# Successive edits to a minibinder against an HTH luxR-type domain-containing protein

The target was an HTH luxR-type domain-containing protein from the PVC group.

Target sequence: MKQRVLLQVGESSDGEVPPDLTLLSNRELEVFQLIGRGRQTREIADSLNLSVKTIETYRGNIKAKLKLDTSTDLICRAVRWAVEQGLQ

Starting minibinder: SIAETKAEIERLVARLKSGRQIAFAVLREVQAENREAQRELRRAAGSEEEFERLSRETQREAARNDRPVLDLLRSIRRSLDQADELLEELEAQ

All structures and binding effects described here were model predictions, and experiments might show something different.

## Round 1: p.Ile22Thr

The edit p.Ile22Thr, in the binder's first helix, was inferior by the score to the starting design, which remained the template. Ile22 had packed against target Arg37, Gly38 and Val79, whereas the threonine variant could not be placed with confidence. Threonine keeps the branched shape but is shorter and carries a hydroxyl, so the loss probably reflected poorer nonpolar coverage of this patch.

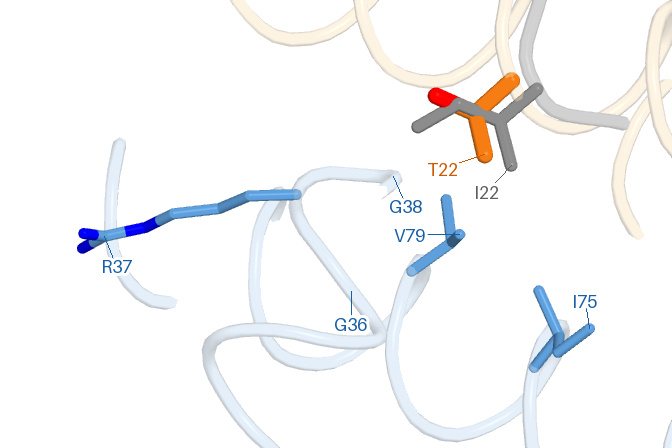
The p.Ile22Thr site, with the old side chain in gray, the new one in orange and target residues, including Arg37, Gly38 and Val79, in blue. The close-ups each come from a single predicted structure, whose polar contacts are dashed; a bond that most other predictions lack is treated as absent in the text.

## Round 2: p.Leu72Glu and p.Glu89Asp

Together, p.Leu72Glu and p.Glu89Asp in the second helix produced a large predicted loss and were discarded. Binder Leu72 had rested on target Cys76, Val79 and Arg80, while Glu89 had no stable contact. No reliable pose emerged for the variant. Although glutamate can pair with arginine, burying its charge against cysteine and valine would be costly, making position 72 the likelier cause.

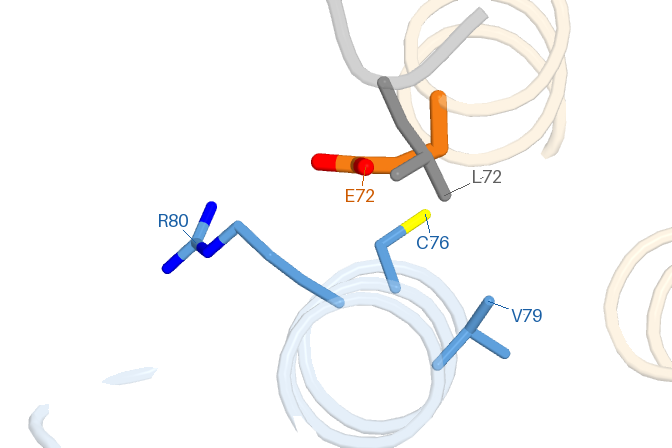
The p.Leu72Glu edit beside target Cys76, Val79 and Arg80.

## Round 3: p.Val26Thr and p.Val69Phe

The variant with p.Val26Thr and p.Val69Phe was expected to be a much weaker binder, so the template stood. Val26 in the first helix had packed on target Thr72 and Ile75, and Val69 in the second on Cys76. The new binding arrangement was uncertain. Added polarity at 26 or crowding at 69 could each have disturbed the fit.

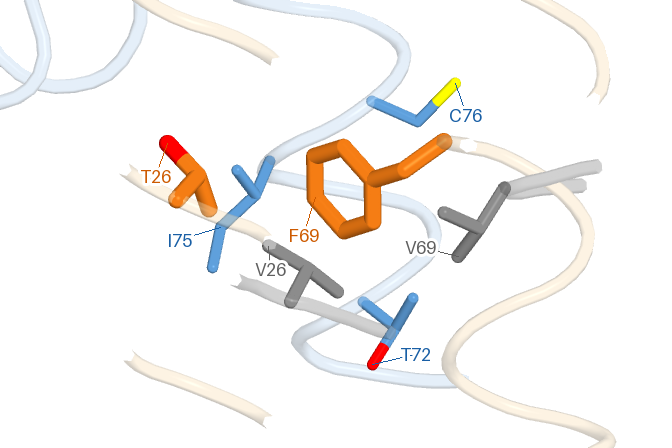
The p.Val26Thr and p.Val69Phe edits with target Thr72, Ile75 and Cys76.

## Round 4: p.Ile22Ala and p.Gln82Ser

For p.Ile22Ala with p.Gln82Ser, the predicted effect was strongly negative, and neither was kept. Both shortened a contacting side chain: Ile22 had covered target Arg37, Gly38 and Val79, and Gln82, in the second helix, had lain against target Gln8. The complex was not confidently modelled. As in round 1, position 22 may have needed more hydrophobic bulk, though the serine could also have contributed.

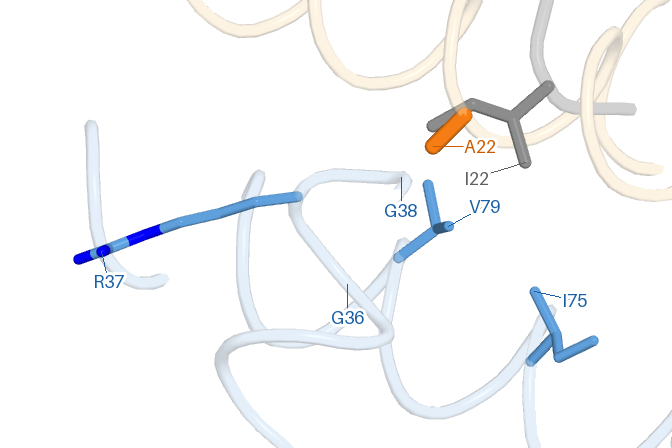
The p.Ile22Ala edit near target Arg37, Gly38 and Val79.

## Round 5: p.Glu8Ser and p.Leu72Pro

Combining p.Glu8Ser with p.Leu72Pro gave a design far inferior by the score, leaving the template unchanged. Glu8, in the first helix, had formed a salt bridge with target Lys2, which serine cannot reproduce. Proline lacks both leucine's reach toward target Cys76, Val79 and Arg80 and the backbone amide hydrogen that sustains a helix. Either edit might explain why no dependable pose was found.

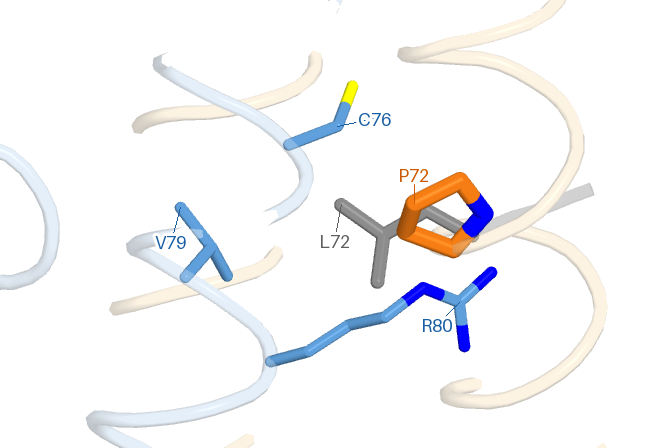
The p.Leu72Pro variant laid onto the earlier pose, with target Cys76, Val79 and Arg80.

## Round 6: p.Ile9Leu and p.Val26Trp

The predicted effect of p.Ile9Leu and p.Val26Trp, both in the first helix, was neutral, and the template was retained. Leu9 grazed target Met1 and Lys2, where isoleucine had no stable contact. Trp26 kept valine's packing on target Thr72 and Ile75, reached Ser71 and hydrogen-bonded to Thr72.

Elsewhere, binder Leu12 met target Leu6 and binder Pro68 met target Thr72. Binder Arg15 moved away from the like-charged target Arg37, but binder Ser79 lost its hydrogen bond to the backbone of target Val9. Position 26 apparently had room for a large ring, without net benefit in this pairing.

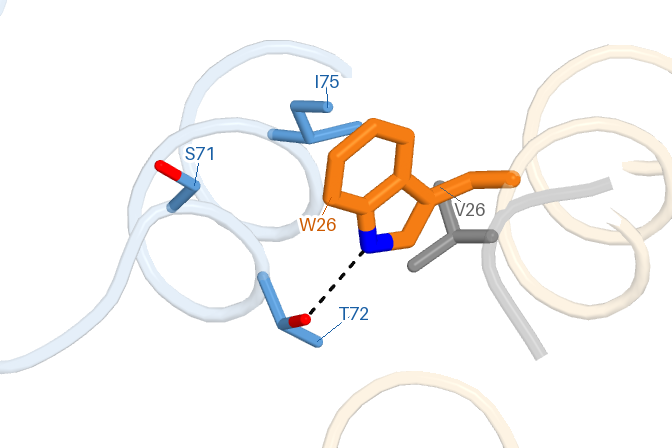
The p.Val26Trp edit against target Ser71, Thr72 and Ile75.

## Round 7: p.Leu16Arg and p.Ser75Thr

A predicted loss followed p.Leu16Arg and p.Ser75Thr, which were dropped. Leu16, in the first helix, had packed on target Val83, while Ser75, in the second, had only brushed target Gln8, Val9 and Arg80. The variant's placement was unreliable. Putting a charge against valine seemed the more disruptive change, although threonine's lower helix propensity may have mattered too.

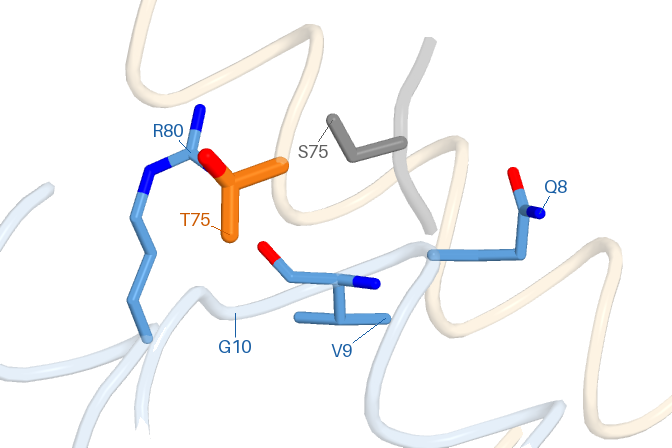
The p.Ser75Thr variant laid onto the earlier pose, near target Gln8, Val9 and Arg80.

## Round 8: p.Leu72Ile and p.Leu86Phe

With p.Leu72Ile and p.Leu86Phe in the second helix, the design was expected to bind far more weakly and was set aside. The leucines had packed on the target's Cys76, Val79 and Arg80 patch and on its Met1, respectively, and the variant yielded no trustworthy pose. Both replacements were hydrophobic, suggesting that shape mattered, whether through isoleucine's branching near the backbone or phenylalanine's larger ring.

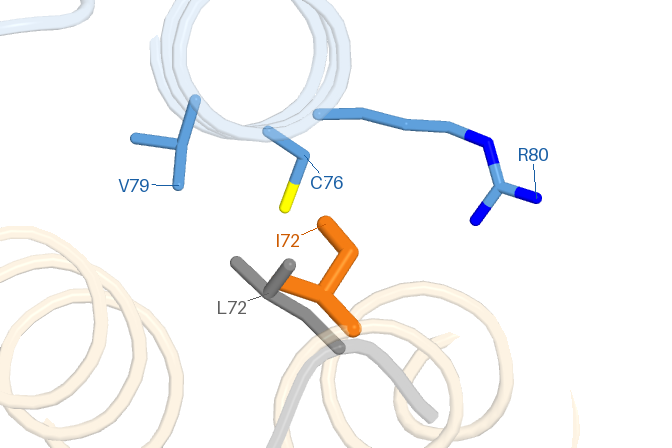
The p.Leu72Ile edit facing target Cys76, Val79 and Arg80.

## Round 9: p.Leu86Gln

On its own, p.Leu86Gln brought a predicted gain, and the variant became the template. Where leucine had packed on target Met1, glutamine only skimmed Val5, Leu6 and Leu7. The pose shifted, and binder Ser79 lost its hydrogen bond to the backbone of target Val9. These contacts did not readily explain the gain. Possibly a polar residue, more comfortable in solvent, freed the binder from an arrangement tied to the target's N-terminus.

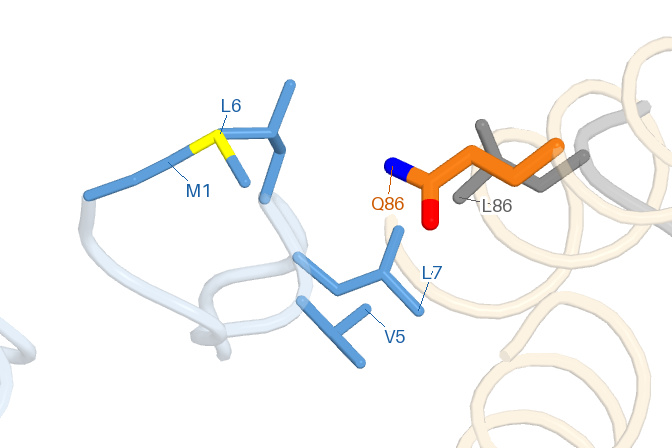
The p.Leu86Gln edit with target Met1, Val5, Leu6 and Leu7.

## Round 10: p.Gln82Phe and p.Gln86Met

The pair p.Gln82Phe and p.Gln86Met was markedly inferior by the score to the new template and was not adopted. In the template, Gln82 had packed on target Leu7. Phe82 lay on Arg4 and Val5 instead, Met86 exchanged glutamine's light contacts for packing on target Met1, and the pose moved. As round 9 had suggested, hydrophobic contact with this N-terminal segment appeared unrewarding, though the two edits were not separated.

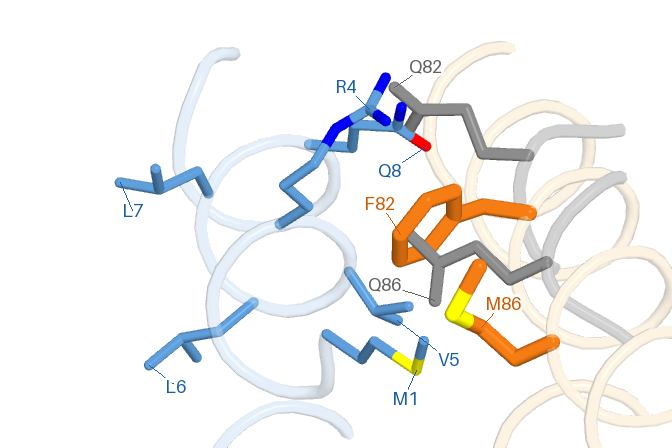
The p.Gln82Phe and p.Gln86Met edits beside target Met1, Arg4, Val5 and Leu7.

## Round 11: p.Leu12Tyr and p.Gln82Arg

Introducing p.Leu12Tyr and p.Gln82Arg gave a design expected to be a stronger binder, and both were carried forward. Leu12, in the first helix, had touched target Leu7 and Leu87, while tyrosine packed on Leu87 alone. Arg82 gave up glutamine's contact with Leu7 and found no stable partner. The shifted pose thus seemed to rely less on the target's N-terminal segment, but neither edit could be credited individually.

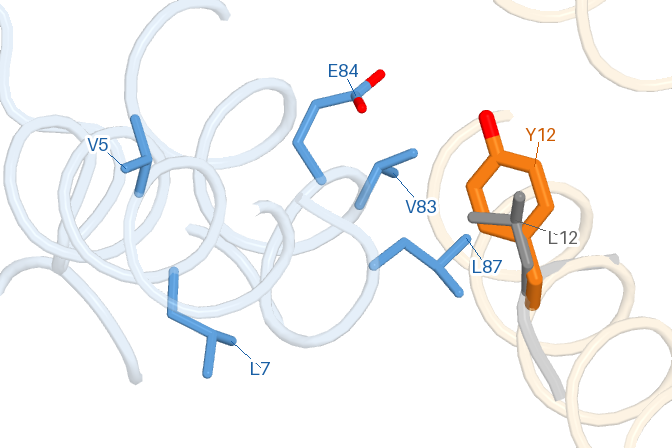
The p.Leu12Tyr edit near target Leu7, Val83 and Leu87.

## Round 12: p.Tyr12Met and p.Val26Ile

The predicted effect of p.Tyr12Met with p.Val26Ile was sharply negative, and the template was kept. Met12 lost tyrosine's packing on target Leu87 and made only glancing contact with Gly86, whereas Ile26 packed on target Ile75 as valine had. The pose shifted, bringing binder Arg15 near target Arg37. Reduced packing and repulsion between the arginines were plausible causes, although the isoleucine could not be excluded.

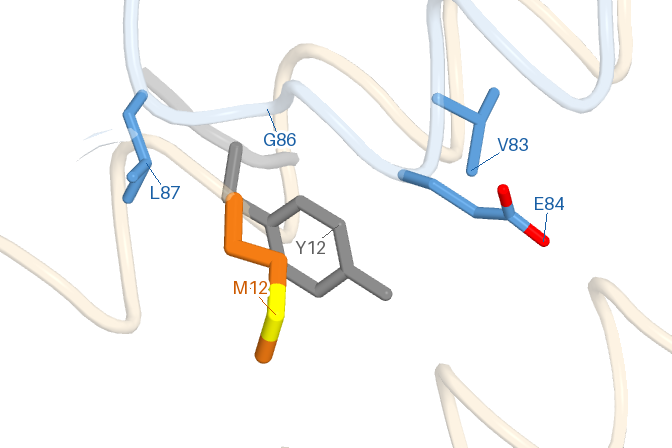
The p.Tyr12Met edit alongside target Gly86 and Leu87.

## Round 13: p.Arg15Thr and p.Leu72Phe

A large predicted loss accompanied p.Arg15Thr and p.Leu72Phe, and both were rejected. Arg15, in the first helix, had hydrogen-bonded to the backbone of target Val83 and Gln85, but the shorter threonine merely packed on Gly86 and Leu87. Phe72 retained leucine's partners, target Cys76, Val79 and Arg80.

As the pose shifted, binder Asn65 gained a backbone hydrogen bond with target Thr72, binder Val69 packed on the same residue, and binder Pro68 met target Asp73. These additions presumably could not offset the lost arginine bonds, the bulkier ring, or both.

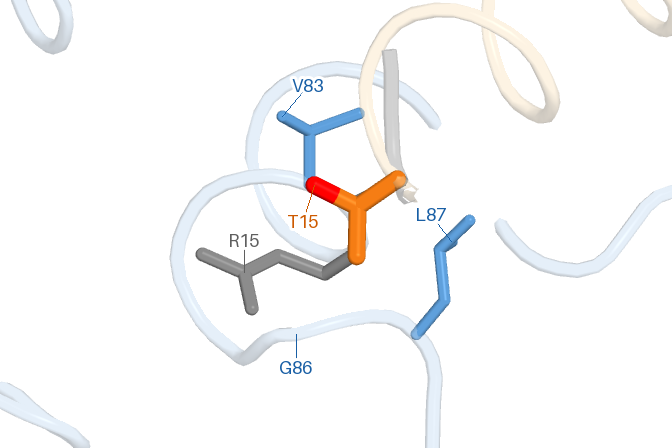
The p.Arg15Thr edit near target Val83, Gly86 and Leu87, with the old binder laid onto the new pose.

## Round 14: p.Arg15Met and p.Leu16Lys

The design bearing p.Arg15Met and p.Leu16Lys was far inferior by the score and did not replace the template. Met15 packed on target Leu87 but could not donate arginine's hydrogen bonds, and Lys16 lost leucine's packing on target Val83. The binder took a different pose. Together with rounds 7 and 13, this suggested that the end of the target's last helix favored a hydrogen-bond donor beside a nonpolar residue.

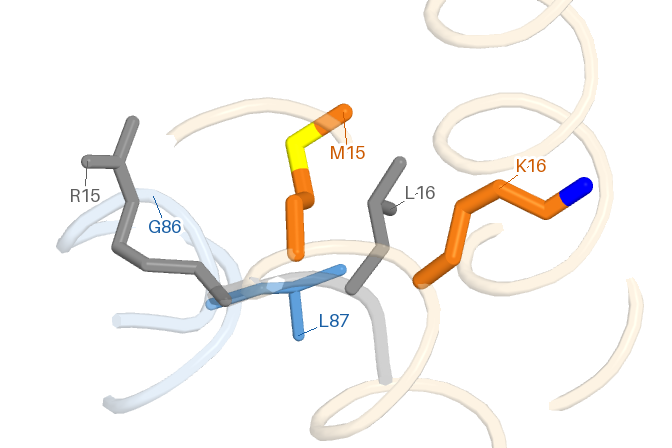
The p.Arg15Met and p.Leu16Lys edits near target Gly86 and Leu87, with the old binder laid onto the new pose.

## Round 15: p.Glu36Arg and p.Asp66Glu

The edits p.Glu36Arg and p.Asp66Glu, in the first and second helices, were superior by the score and entered the template. Neither position had a stable target contact before or after, although binder Pro68 gained packing on target Thr72. The benefit was probably indirect, perhaps arising from altered surface charge or from glutamate's greater helix propensity relative to aspartate.

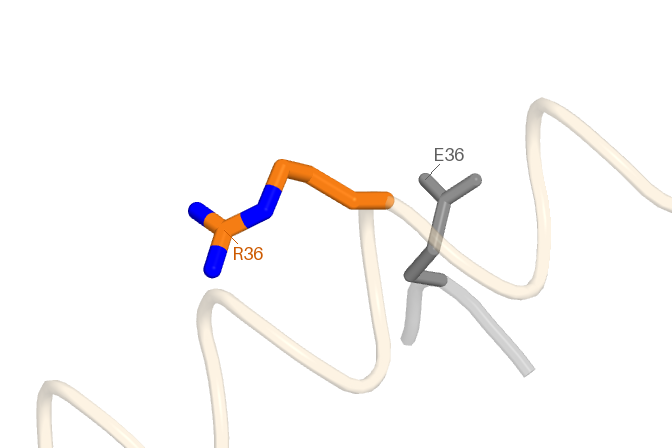
The p.Glu36Arg edit, with no target residue close enough to be drawn.

## Round 16: p.Ala32Ser

Predicted binding was essentially unchanged by p.Ala32Ser, which was not retained. Neither alanine nor serine at this first-helix position engaged the target steadily, so the added hydroxyl presumably had little to gain or disturb.

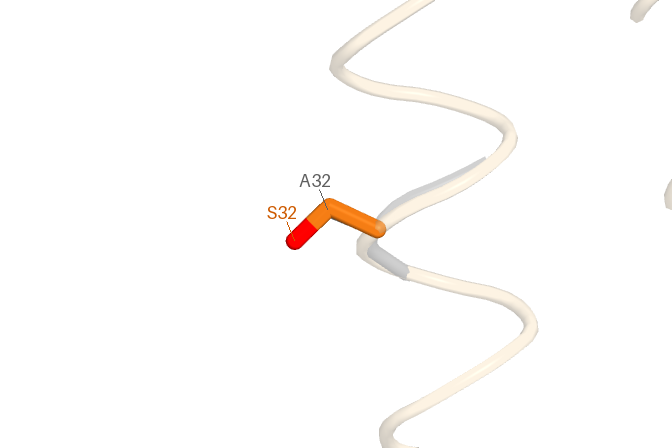
The p.Ala32Ser edit, with the old binder laid onto the new pose and no target residue close enough to be drawn.

## Round 17: p.Glu61Gln and p.Pro68Asn

In the second helix, p.Glu61Gln and p.Pro68Asn were level with the template by the score and were not taken up. Gln61 brushed target Thr70, where glutamate had no stable contact. Pro68 had packed on target Thr72 and Cys76, and asparagine kept Cys76 while hydrogen-bonding to Asp73. Binder Val30 and Asn65 also packed on target Thr72, and Asn65 hydrogen-bonded to Thr70. The new polar bonds may only have repaid the cost of displacing water.

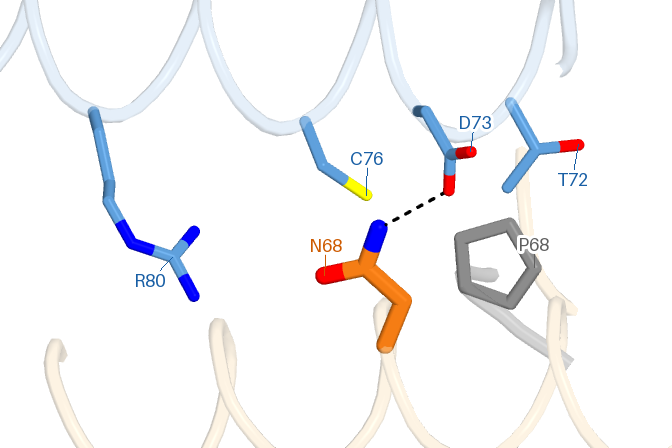
The p.Pro68Asn edit with target Thr72, Asp73 and Cys76.

## Round 18: p.Asp71Arg

Neither a predicted gain nor a loss resulted from p.Asp71Arg, so the template stayed. This second-helix aspartate had lightly touched target Arg80, and arginine placed a like charge near it. Binder Pro68 lost its packing on target Cys76, while binder Val26 packed on target Thr72 and binder Asn65 formed a backbone hydrogen bond with it. These changes may have cancelled out.

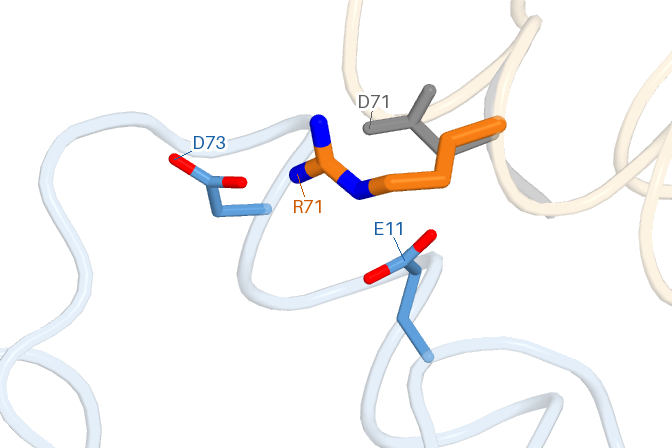
The p.Asp71Arg edit with target Glu11 and Asp73, the old binder being laid onto the new pose.

## The resulting design

The best design was the template from round 15, carrying p.Leu12Tyr, p.Glu36Arg, p.Asp66Glu, p.Gln82Arg and p.Leu86Gln. It was far superior to the starting design by the score, and its interface was predicted with confidence.

Final sequence: SIAETKAEIERYVARLKSGRQIAFAVLREVQAENRRAQRELRRAAGSEEEFERLSRETQREAARNERPVLDLLRSIRRSLDRADEQLEELEAQ

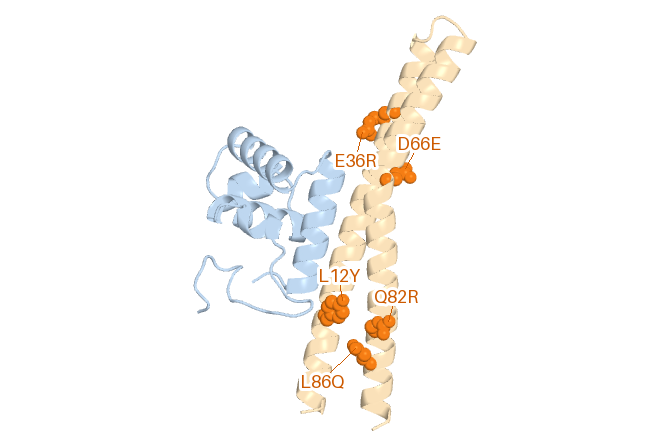
The whole final complex, with the target in pale blue, the binder in pale orange and side chains that differ from the start as orange spheres.

## What the predictions favored

The predictions favored a mainly hydrophobic interface along the target's last helix. Binder Ile22 covered target Arg37, Gly38 and Val79, and smaller residues there fared poorly. Binder Leu72 lay on target Cys76, Val79 and Arg80, and every variant replacing it lost ground, though always with a second edit. At one end, binder Val26 packed on target Ile75, Val69 on Cys76, and Pro68 on Thr72 and Cys76, with tryptophan tolerated at 26 and asparagine at 68. At the other, target Val83 was best served by nonpolar binder Leu16 against its side chain and binder Arg15 donating a hydrogen bond to its backbone.

Outside this core, the predictions favored glutamine over leucine at binder position 86 and, as pairs, Tyr12 with Arg82 and Arg36 with Glu66, although none of these belonged to the final set of firm contacts. They argued against charge at binder positions 16 and 72, shrinking Ile22, removing Arg15, and adding hydrophobic contacts with the target's N-terminal segment.